Student: The target is the acyl-CoA dehydrogenase C-terminal domain-containing protein from Mycobacteriales, possibly one domain of it, and the binder is a 66-residue minibinder.
Target sequence: VKKFIDTEAGNGRLKAERALLATALEDVQTMAATLTGYLMGAQEQPSELYKVGLGSVRFLMSVGDLLIGWQLLRQSEIAIKALDEGAAGKDKAFYEGKVAIASFFAKNVLPELTATRGIVANLDNDIMELDEAAF
Starting binder: SREARLWKEVKEESSPEERREFRRLVRFYRILIRIAEARARSSGSKRDKRDVAIAQGKLRFLSQYQ

The two are predicted to dock like this:
């Protein structure tokens, strides 16, 4: 992922989208570190283990979206090359659609990971402590 | 067909190192899904089952690249 981010793929036309991918990568790495910290803290305070459970689905979804965004932008890189080489007709429409969807995903889906990072960072056990059956 | 051809071109433009990294991350993602599946079976929760289904859809998309 980092190597792709550091390139000038798409003749620089994906610069904004690559920056959004880089932010999403940092968000996923931060979430992983946060959840690891909760897991490590569970040795001293076992209730911290519930924070891992509370955040794990958000992490799952975020990893999935990061990987999808990465591959869509790689598709977009190839689509831009094909369009620059004169793709026409239905092929042109297909490639333009790929560029548009990758940009949409990077601009509308990937930024949600920053909000998810904040949720994971601020997990607490109040609701879990009210339900002893959850222990 | 156009979709499959595009995925093939993405794979051909990928370095061996990038392909290995992607395969490792998809394997990791599968492990996360297995954990989520176990939680959904234990809880019986409709929301947990929905979350698993969404994540499985994302995995199906990613599997086209492999």
Where do the two meet?

Tutor: Almost entirely on target helices. The binder also has three helices. Its helix 1 lies near the target's Q75, I78, F94 and K98, with charged partners at D91 and K98. Helix 2 runs past W70, L67, V63, L60 and F59, and its R39 reaches G53 and S56. Helix 3 covers M61, D65, I68 and L72. So the surface is largely nonpolar, with charges scattered through it. Every structure and every effect we discuss comes from a prediction model's view of the interface, not from an experiment.

Student: The first variant carries Y29F in helix 2 and A53R in helix 3. What do those residues do in the parent?

Tutor: Y29 packs against the target's L60, V63 and G64, while A53 has no steady contact with the target. With both mutations, predicted binding is improved, so this variant becomes the parent. F29 keeps all three of Y29's contacts, and R53 still has no steady partner. Losing a polar hydroxyl beside L60 and V63 may help, but the pair was tested together, so the credit can't be assigned.

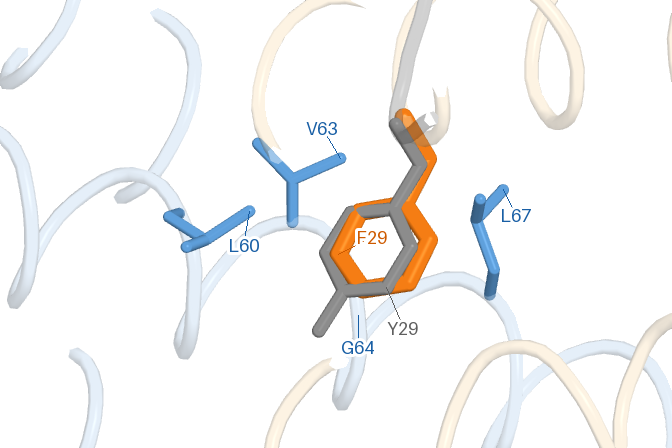
Close-up of Y29F beside the target's L60, V63, G64 and L67, with the old side chain gray, the new one orange and the target's residues blue. Throughout, dashed lines are the polar contacts of just the one model drawn; the text goes by what most predictions agree on, which may be fewer bonds.

Student: Next come I33F and R39M, both in helix 2. What is at stake there?

Tutor: I33 only grazes the target's L60. R39 does more: its side chain hydrogen-bonds to the backbone of G53 and to S56. Predicted binding is reduced, and the parent stays. F33 still only grazes L60, whereas M39 packs on G53 without either hydrogen bond. Methionine's nonpolar side chain can't replace arginine's polar contacts, which is a likely reason, though I33F might contribute.

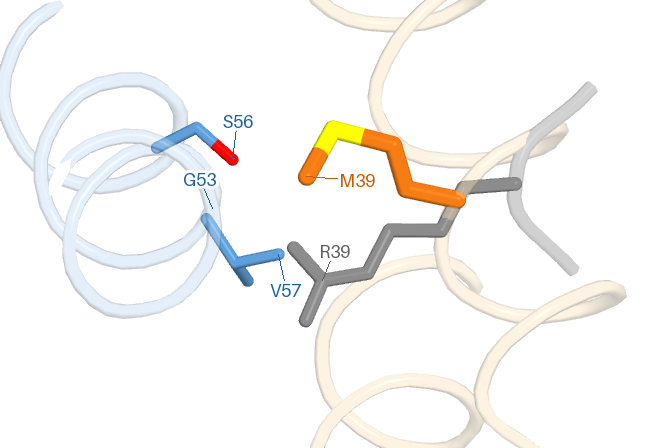
Close-up of R39M beside the target's G53, S56 and V57.

Student: Then L6I in helix 1 with L32Q in helix 2. Both leucines look buried against the target.

Tutor: They do touch a lot. L6 packs on Q75, I78, F94 and K98, and L32 on F59 and L60. The modelled interaction gets weaker with the two changes, so neither is kept. I6 loses I78, Q32 loses F59, and R39's hydrogen bond to the backbone of G53 disappears as well. Putting a polar glutamine among nonpolar neighbours is a plausible cost, but L6I could share the blame.

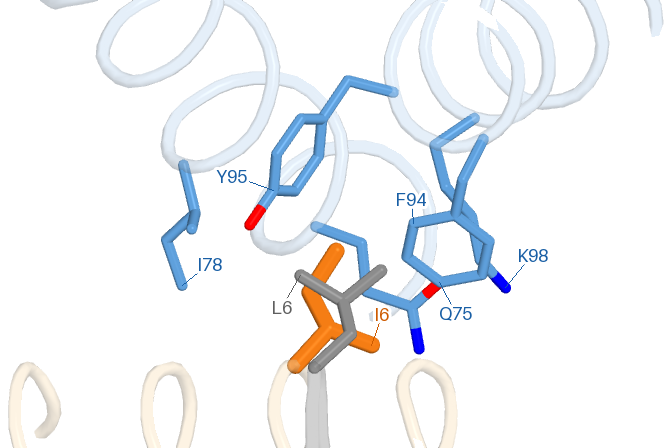
Close-up of L6I beside the target's Q75, I78, F94, Y95 and K98.

Student: What about L25M and A36Q, two more positions on helix 2?

Tutor: L25 packs on the target's L67, and A36 barely reaches L60. This variant has improved predicted binding and is the new parent. M25 holds on to L67, and Q36 now packs properly on L60, although V10 loses its contact with I78. Perhaps the larger side chain at 36 simply offers more surface to L60. The test doesn't separate it from L25M.

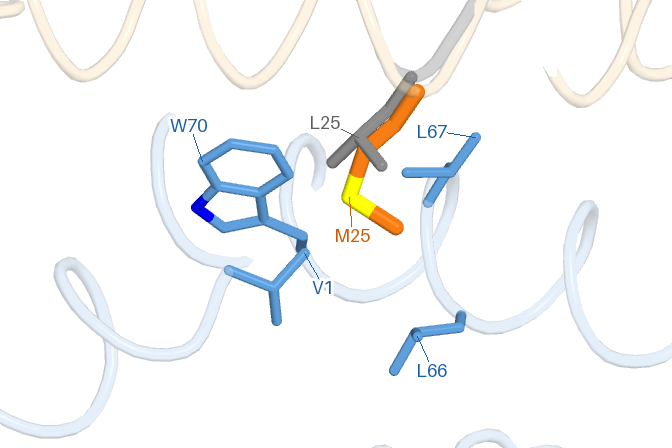
Close-up of L25M beside the target's V1, L66, L67 and W70.

Student: Now a single mutation, S14A, in the loop between helices 1 and 2. S14 hydrogen-bonds to the target's R74, doesn't it?

Tutor: Yes, and that is its only listed contact. Predicted binding is essentially unchanged, so the parent keeps its serine. A14 merely brushes R74, while V10 regains contact with I78. As the mutation stands alone, the inference is fairly direct: this hydrogen bond seems to contribute little, or its loss is offset elsewhere.

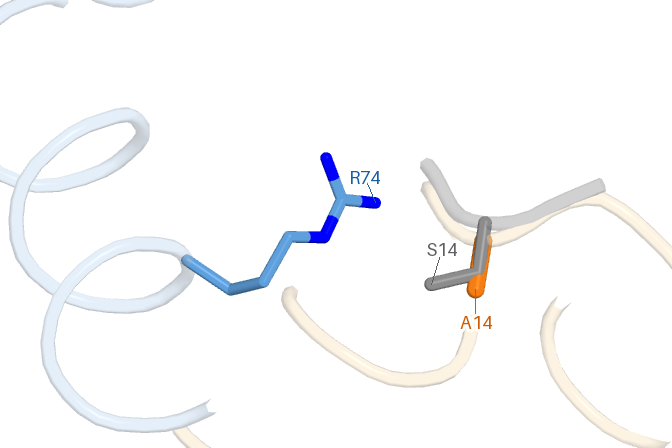
Close-up of S14A beside the target's R74.

Student: E18P and F28Y come together next, both in helix 2. What do the old residues touch?

Tutor: In this parent, E18 makes only marginal contact with F4, W70 and R74, and F28 packs on F59 and V63. Predicted binding is reduced, and both mutations are dropped. P18 grazes W70 alone, and Y28 keeps F59 but loses V63. Elsewhere, V10 gains I78 and Y65 gains Q75, while W7 gives up Q75. Either the lost negative charge near R74 or the added hydroxyl near V63 could be responsible; the pair can't tell us which.

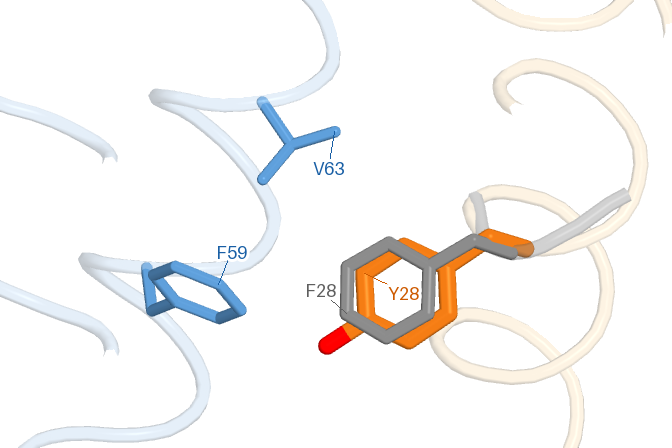
Close-up of F28Y beside the target's F59 and V63.

Student: Suppose F22M in helix 2 is combined with I54L in helix 3.

Tutor: F22 packs on the target's W70 and Q71, and I54 on M61. The model sees no real difference in binding, and the parent stays as it is. M22 and L54 keep exactly the contacts of the residues they replace. Exchanging one nonpolar side chain for another probably preserves the character of both spots.

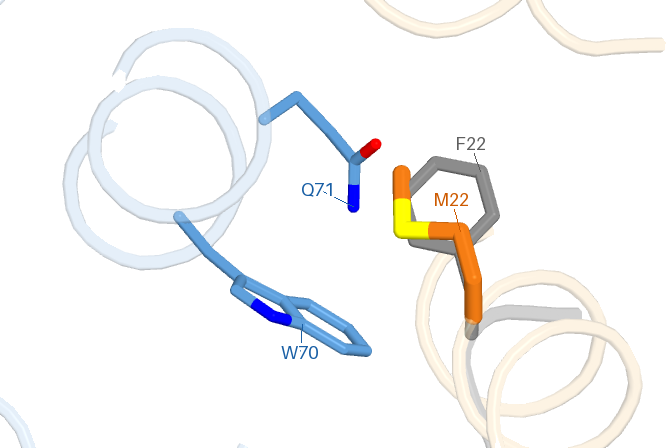
Close-up of F22M beside the target's W70 and Q71.

Student: V10T and L32W follow, in helices 1 and 2.

Tutor: V10 packs on R74 and Q75 here, and L32 on F59, L60 and V63. The modelled interaction becomes far weaker, so the parent is retained. T10 keeps its contacts and even adds I78. W32 touches S56 and L60 but loses F59 and V63, and neighbouring F28 loses V63 too. That makes the bulky tryptophan the likelier culprit, though V10T isn't cleared by a test of its own.

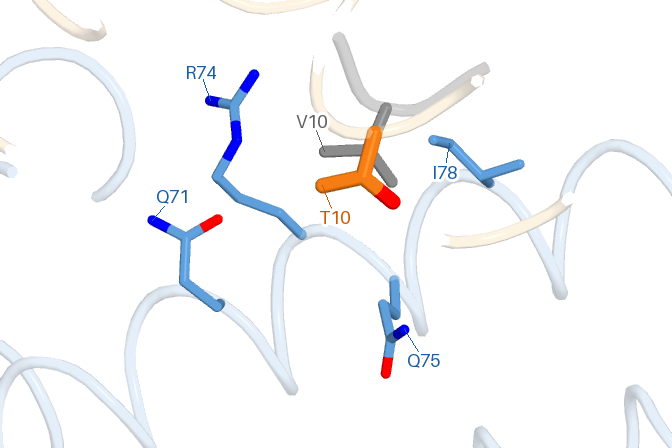
Close-up of V10T beside the target's Q71, R74, Q75 and I78.

Student: Another mutation on its own: E13A, near the end of helix 1. What would be given up?

Tutor: The glutamate packs on the target's I78, and its backbone hydrogen-bonds to R74. Predicted binding is improved, and A13 enters the parent. The backbone hydrogen bond survives, while the packing on I78 goes. The contacts alone don't explain a gain, but a charged side chain beside nonpolar I78 may have been a poor match.

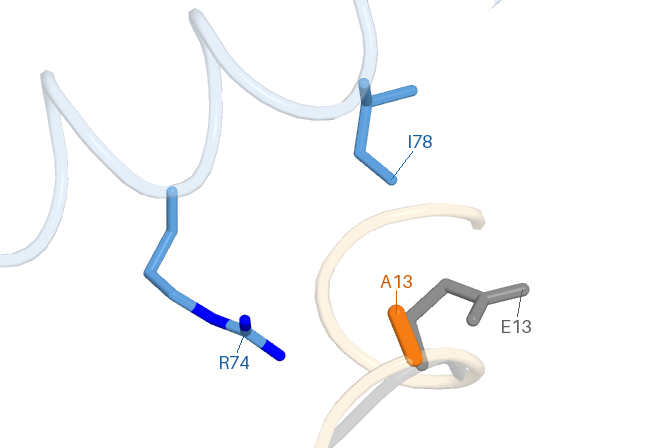
Close-up of E13A beside the target's R74 and I78.

Student: And A55P, alone, in the middle of helix 3?

Tutor: A55 packs on the target's L60 and M61. Predicted binding is reduced, so the alanine remains. P55 still touches both residues, but K58 loses its packing on M61. Proline fits poorly inside a helix, so the damage may come through the binder's own shape rather than through contacts at position 55.

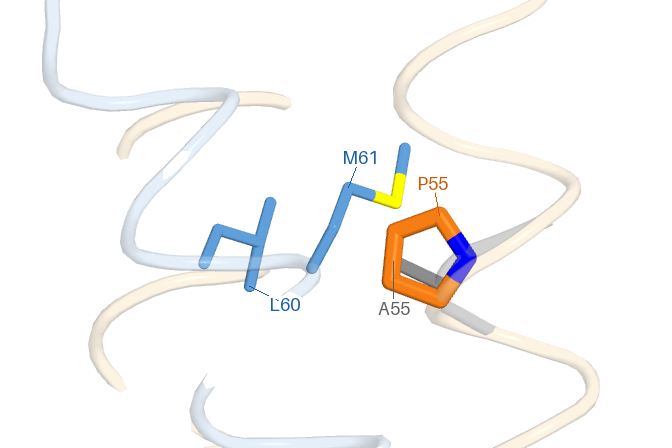
Close-up of A55P beside the target's L60 and M61.

Student: Position 6 returns with L6Q, this time alongside E18I.

Tutor: L6 still packs on Q75, I78, F94 and K98. E18 now packs on W70 and forms a salt bridge with R74. The pair weakens the modelled interaction, and the parent stands. Q6 hydrogen-bonds to the backbone of Q75 and keeps Q75, F94 and K98, but not I78. I18 only skims W70 and R74. V10 gains I78 and F61 gains Q71, yet A13's backbone bond to R74 and K58's packing on M61 are lost. An uncharged isoleucine can't form the salt bridge, which probably matters, but L6Q may matter as well.

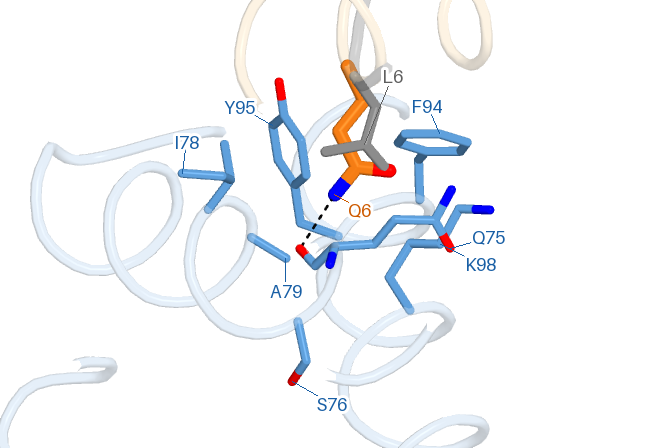
Close-up of L6Q beside the target's Q75, S76, I78, A79, F94, Y95 and K98.

Student: Would L6M with E21D be a milder change? Methionine is nonpolar and aspartate keeps the charge.

Tutor: It is milder in chemistry, at least. L6 has its usual four contacts, and E21's side chain hydrogen-bonds to the backbone of the target's V1 while packing on W70. Even so, predicted binding is reduced and the parent is unaltered. M6 keeps Q75, I78 and F94 and exchanges K98 for Y95. D21 loses V1 and barely meets W70, perhaps because its side chain is shorter. The contacts point towards position 21 without proving it.

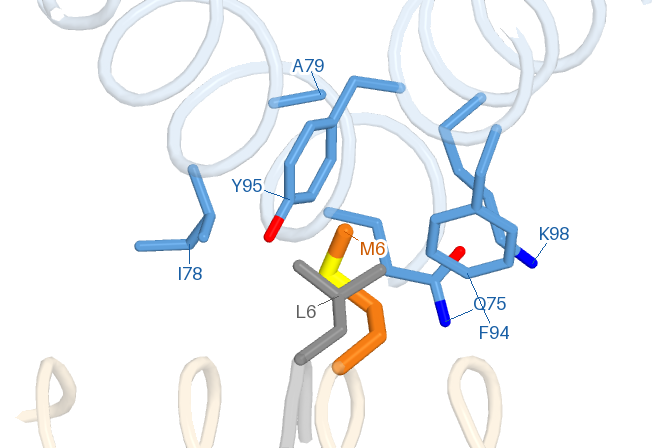
Close-up of L6M beside the target's Q75, I78, A79, F94, Y95 and K98.

Student: Now two neighbours in helix 2 change at once: E21Y and F22N.

Tutor: E21 holds V1 and W70 as before, and F22 packs on W70 and Q71. The predicted loss of binding is large, so both old residues stay. Y21 packs on F4 and W70 but no longer bonds to V1. N22 packs on W70 and hydrogen-bonds to Q71, and A13's backbone bond to R74 is gone. A small polar side chain is a poor substitute for an aromatic one against W70, which may explain part of the drop.

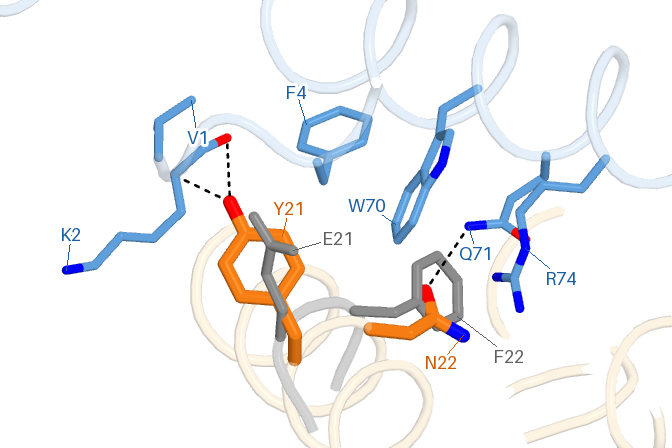
Close-up of E21Y and F22N beside the target's V1, K2, F4, W70, Q71 and R74.

Student: F22I is paired with K58L in helix 3. What does the lysine do?

Tutor: K58 packs on the target's M61, G64 and I68 and forms a salt bridge with D65, while F22 keeps its place on W70 and Q71. Predicted binding is sharply reduced, and the parent is kept. L58 touches only I68, and I22 only W70. V10 gains I78 and F29 gains L67, but A13's bond to R74 and F61's packing on L72 vanish. Leucine has no charge to offer D65, a likely part of the cost; F22I may add to it.

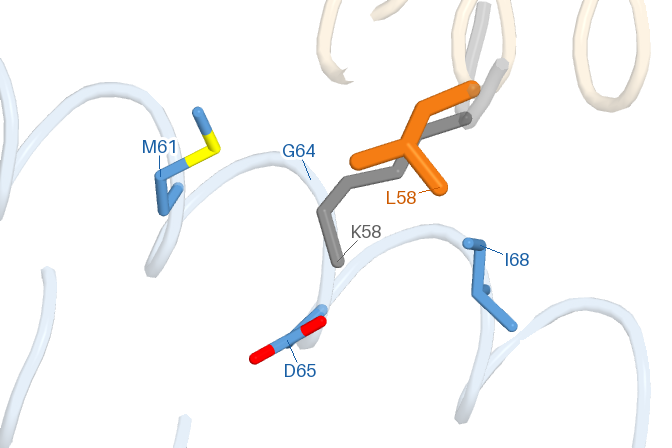
Close-up of K58L beside the target's M61, G64, D65 and I68.

Student: Two aromatic residues change next: W7F in helix 1 and Y65F in helix 3.

Tutor: W7 packs on the target's Q71 and Q75, and Y65 just grazes Q75. Predicted binding is improved, so both phenylalanines join the parent. The roles swap: F7 barely touches Q75, while F65 packs on both Q71 and Q75. E3 also gains F94 and V10 gains I78, against a lost contact between K58 and G64. Perhaps the smaller ring at 7 leaves room for the one at 65, but neither mutation is isolated.

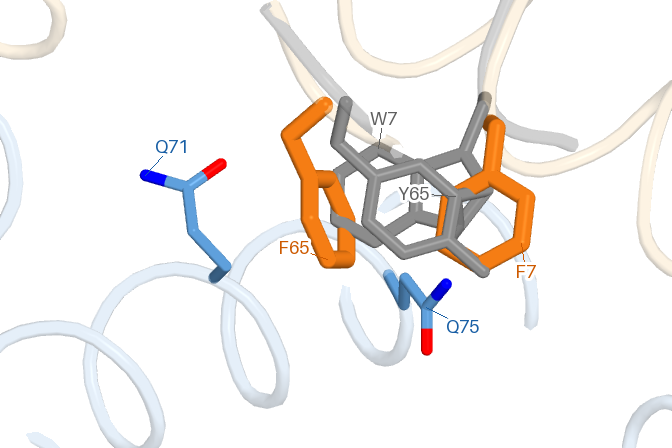
Close-up of Y65F and W7F beside the target's Q71 and Q75.

Student: Last, L6T with R39H. Both positions have come up before.

Tutor: L6 has the same four contacts, and R39 its hydrogen bonds to S56 and the backbone of G53. The modelled interaction is weaker with these mutations, and the parent holds. T6 keeps only F94, and H39 has no steady contact at all. New contacts appear, a salt bridge from R5 to D91 and a hydrogen bond from E9 to Y95, but they don't make up the difference. Threonine's smaller, more polar side chain probably suits this nonpolar spot less well, and the lost R39 bonds may count too.

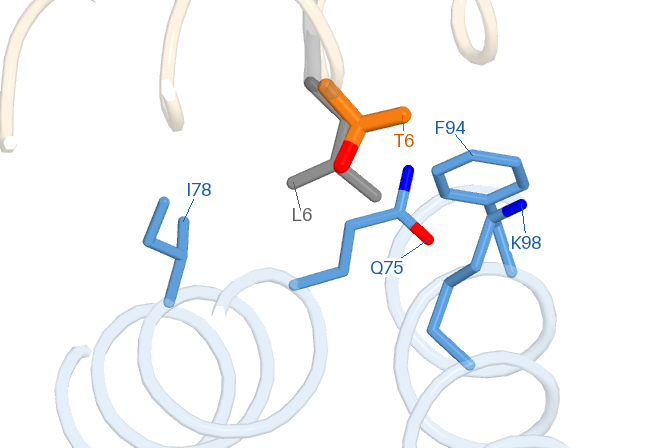
Close-up of L6T beside the target's Q75, I78, F94 and K98.

Student: So which design is the overall best?

Tutor: The parent as it now stands, with W7F, E13A, L25M, Y29F, A36Q, A53R and Y65F. Its predicted binding is much stronger than the starting design's.
Final binder: SREARLFKEVKEASSPEERREFRRMVRFFRILIRIQEARARSSGSKRDKRDVRIAQGKLRFLSQFQ

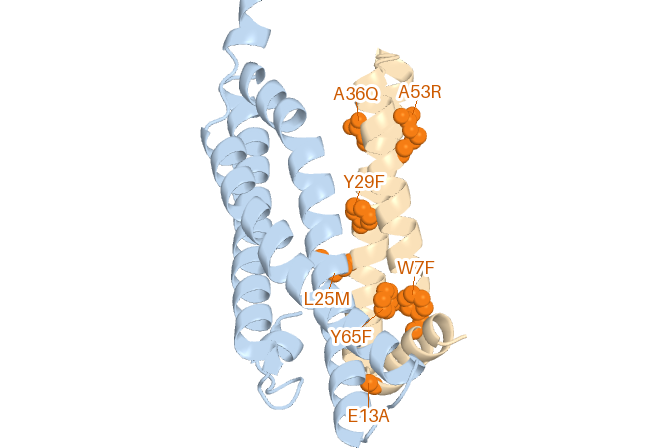
The whole final complex, with the target pale blue, the binder pale orange and the side chains that differ from the start shown as orange spheres.

Student: What does this target want from a binder, then?

Tutor: The predictions favor a nonpolar core with a few well-placed charges. At position 6, leucine serves best against I78 and F94: isoleucine, glutamine, methionine and threonine all came with weaker predictions, though always beside a second mutation. Leucine at 32 and phenylalanine at 28 likewise look worth keeping near F59 and V63. Position 22 wants a large nonpolar side chain for W70; methionine is tolerated, while asparagine and isoleucine appeared in much weaker pairs. Phenylalanine at 29 and 65 is favored, again from paired tests.

Student: And the polar positions?

Tutor: Keep R39 for G53 and S56, E21 for V1, E18 for R74 and K58 for D65. Each replacement there accompanied a weaker prediction, but none was tested alone. The single mutations speak more clearly: alanine is favored over glutamate at 13, serine at 14 is optional, and proline at 55 is best avoided. In general, avoid polar side chains facing the nonpolar patch, oversized ones at 32, and the loss of a charge that has a partner on the target.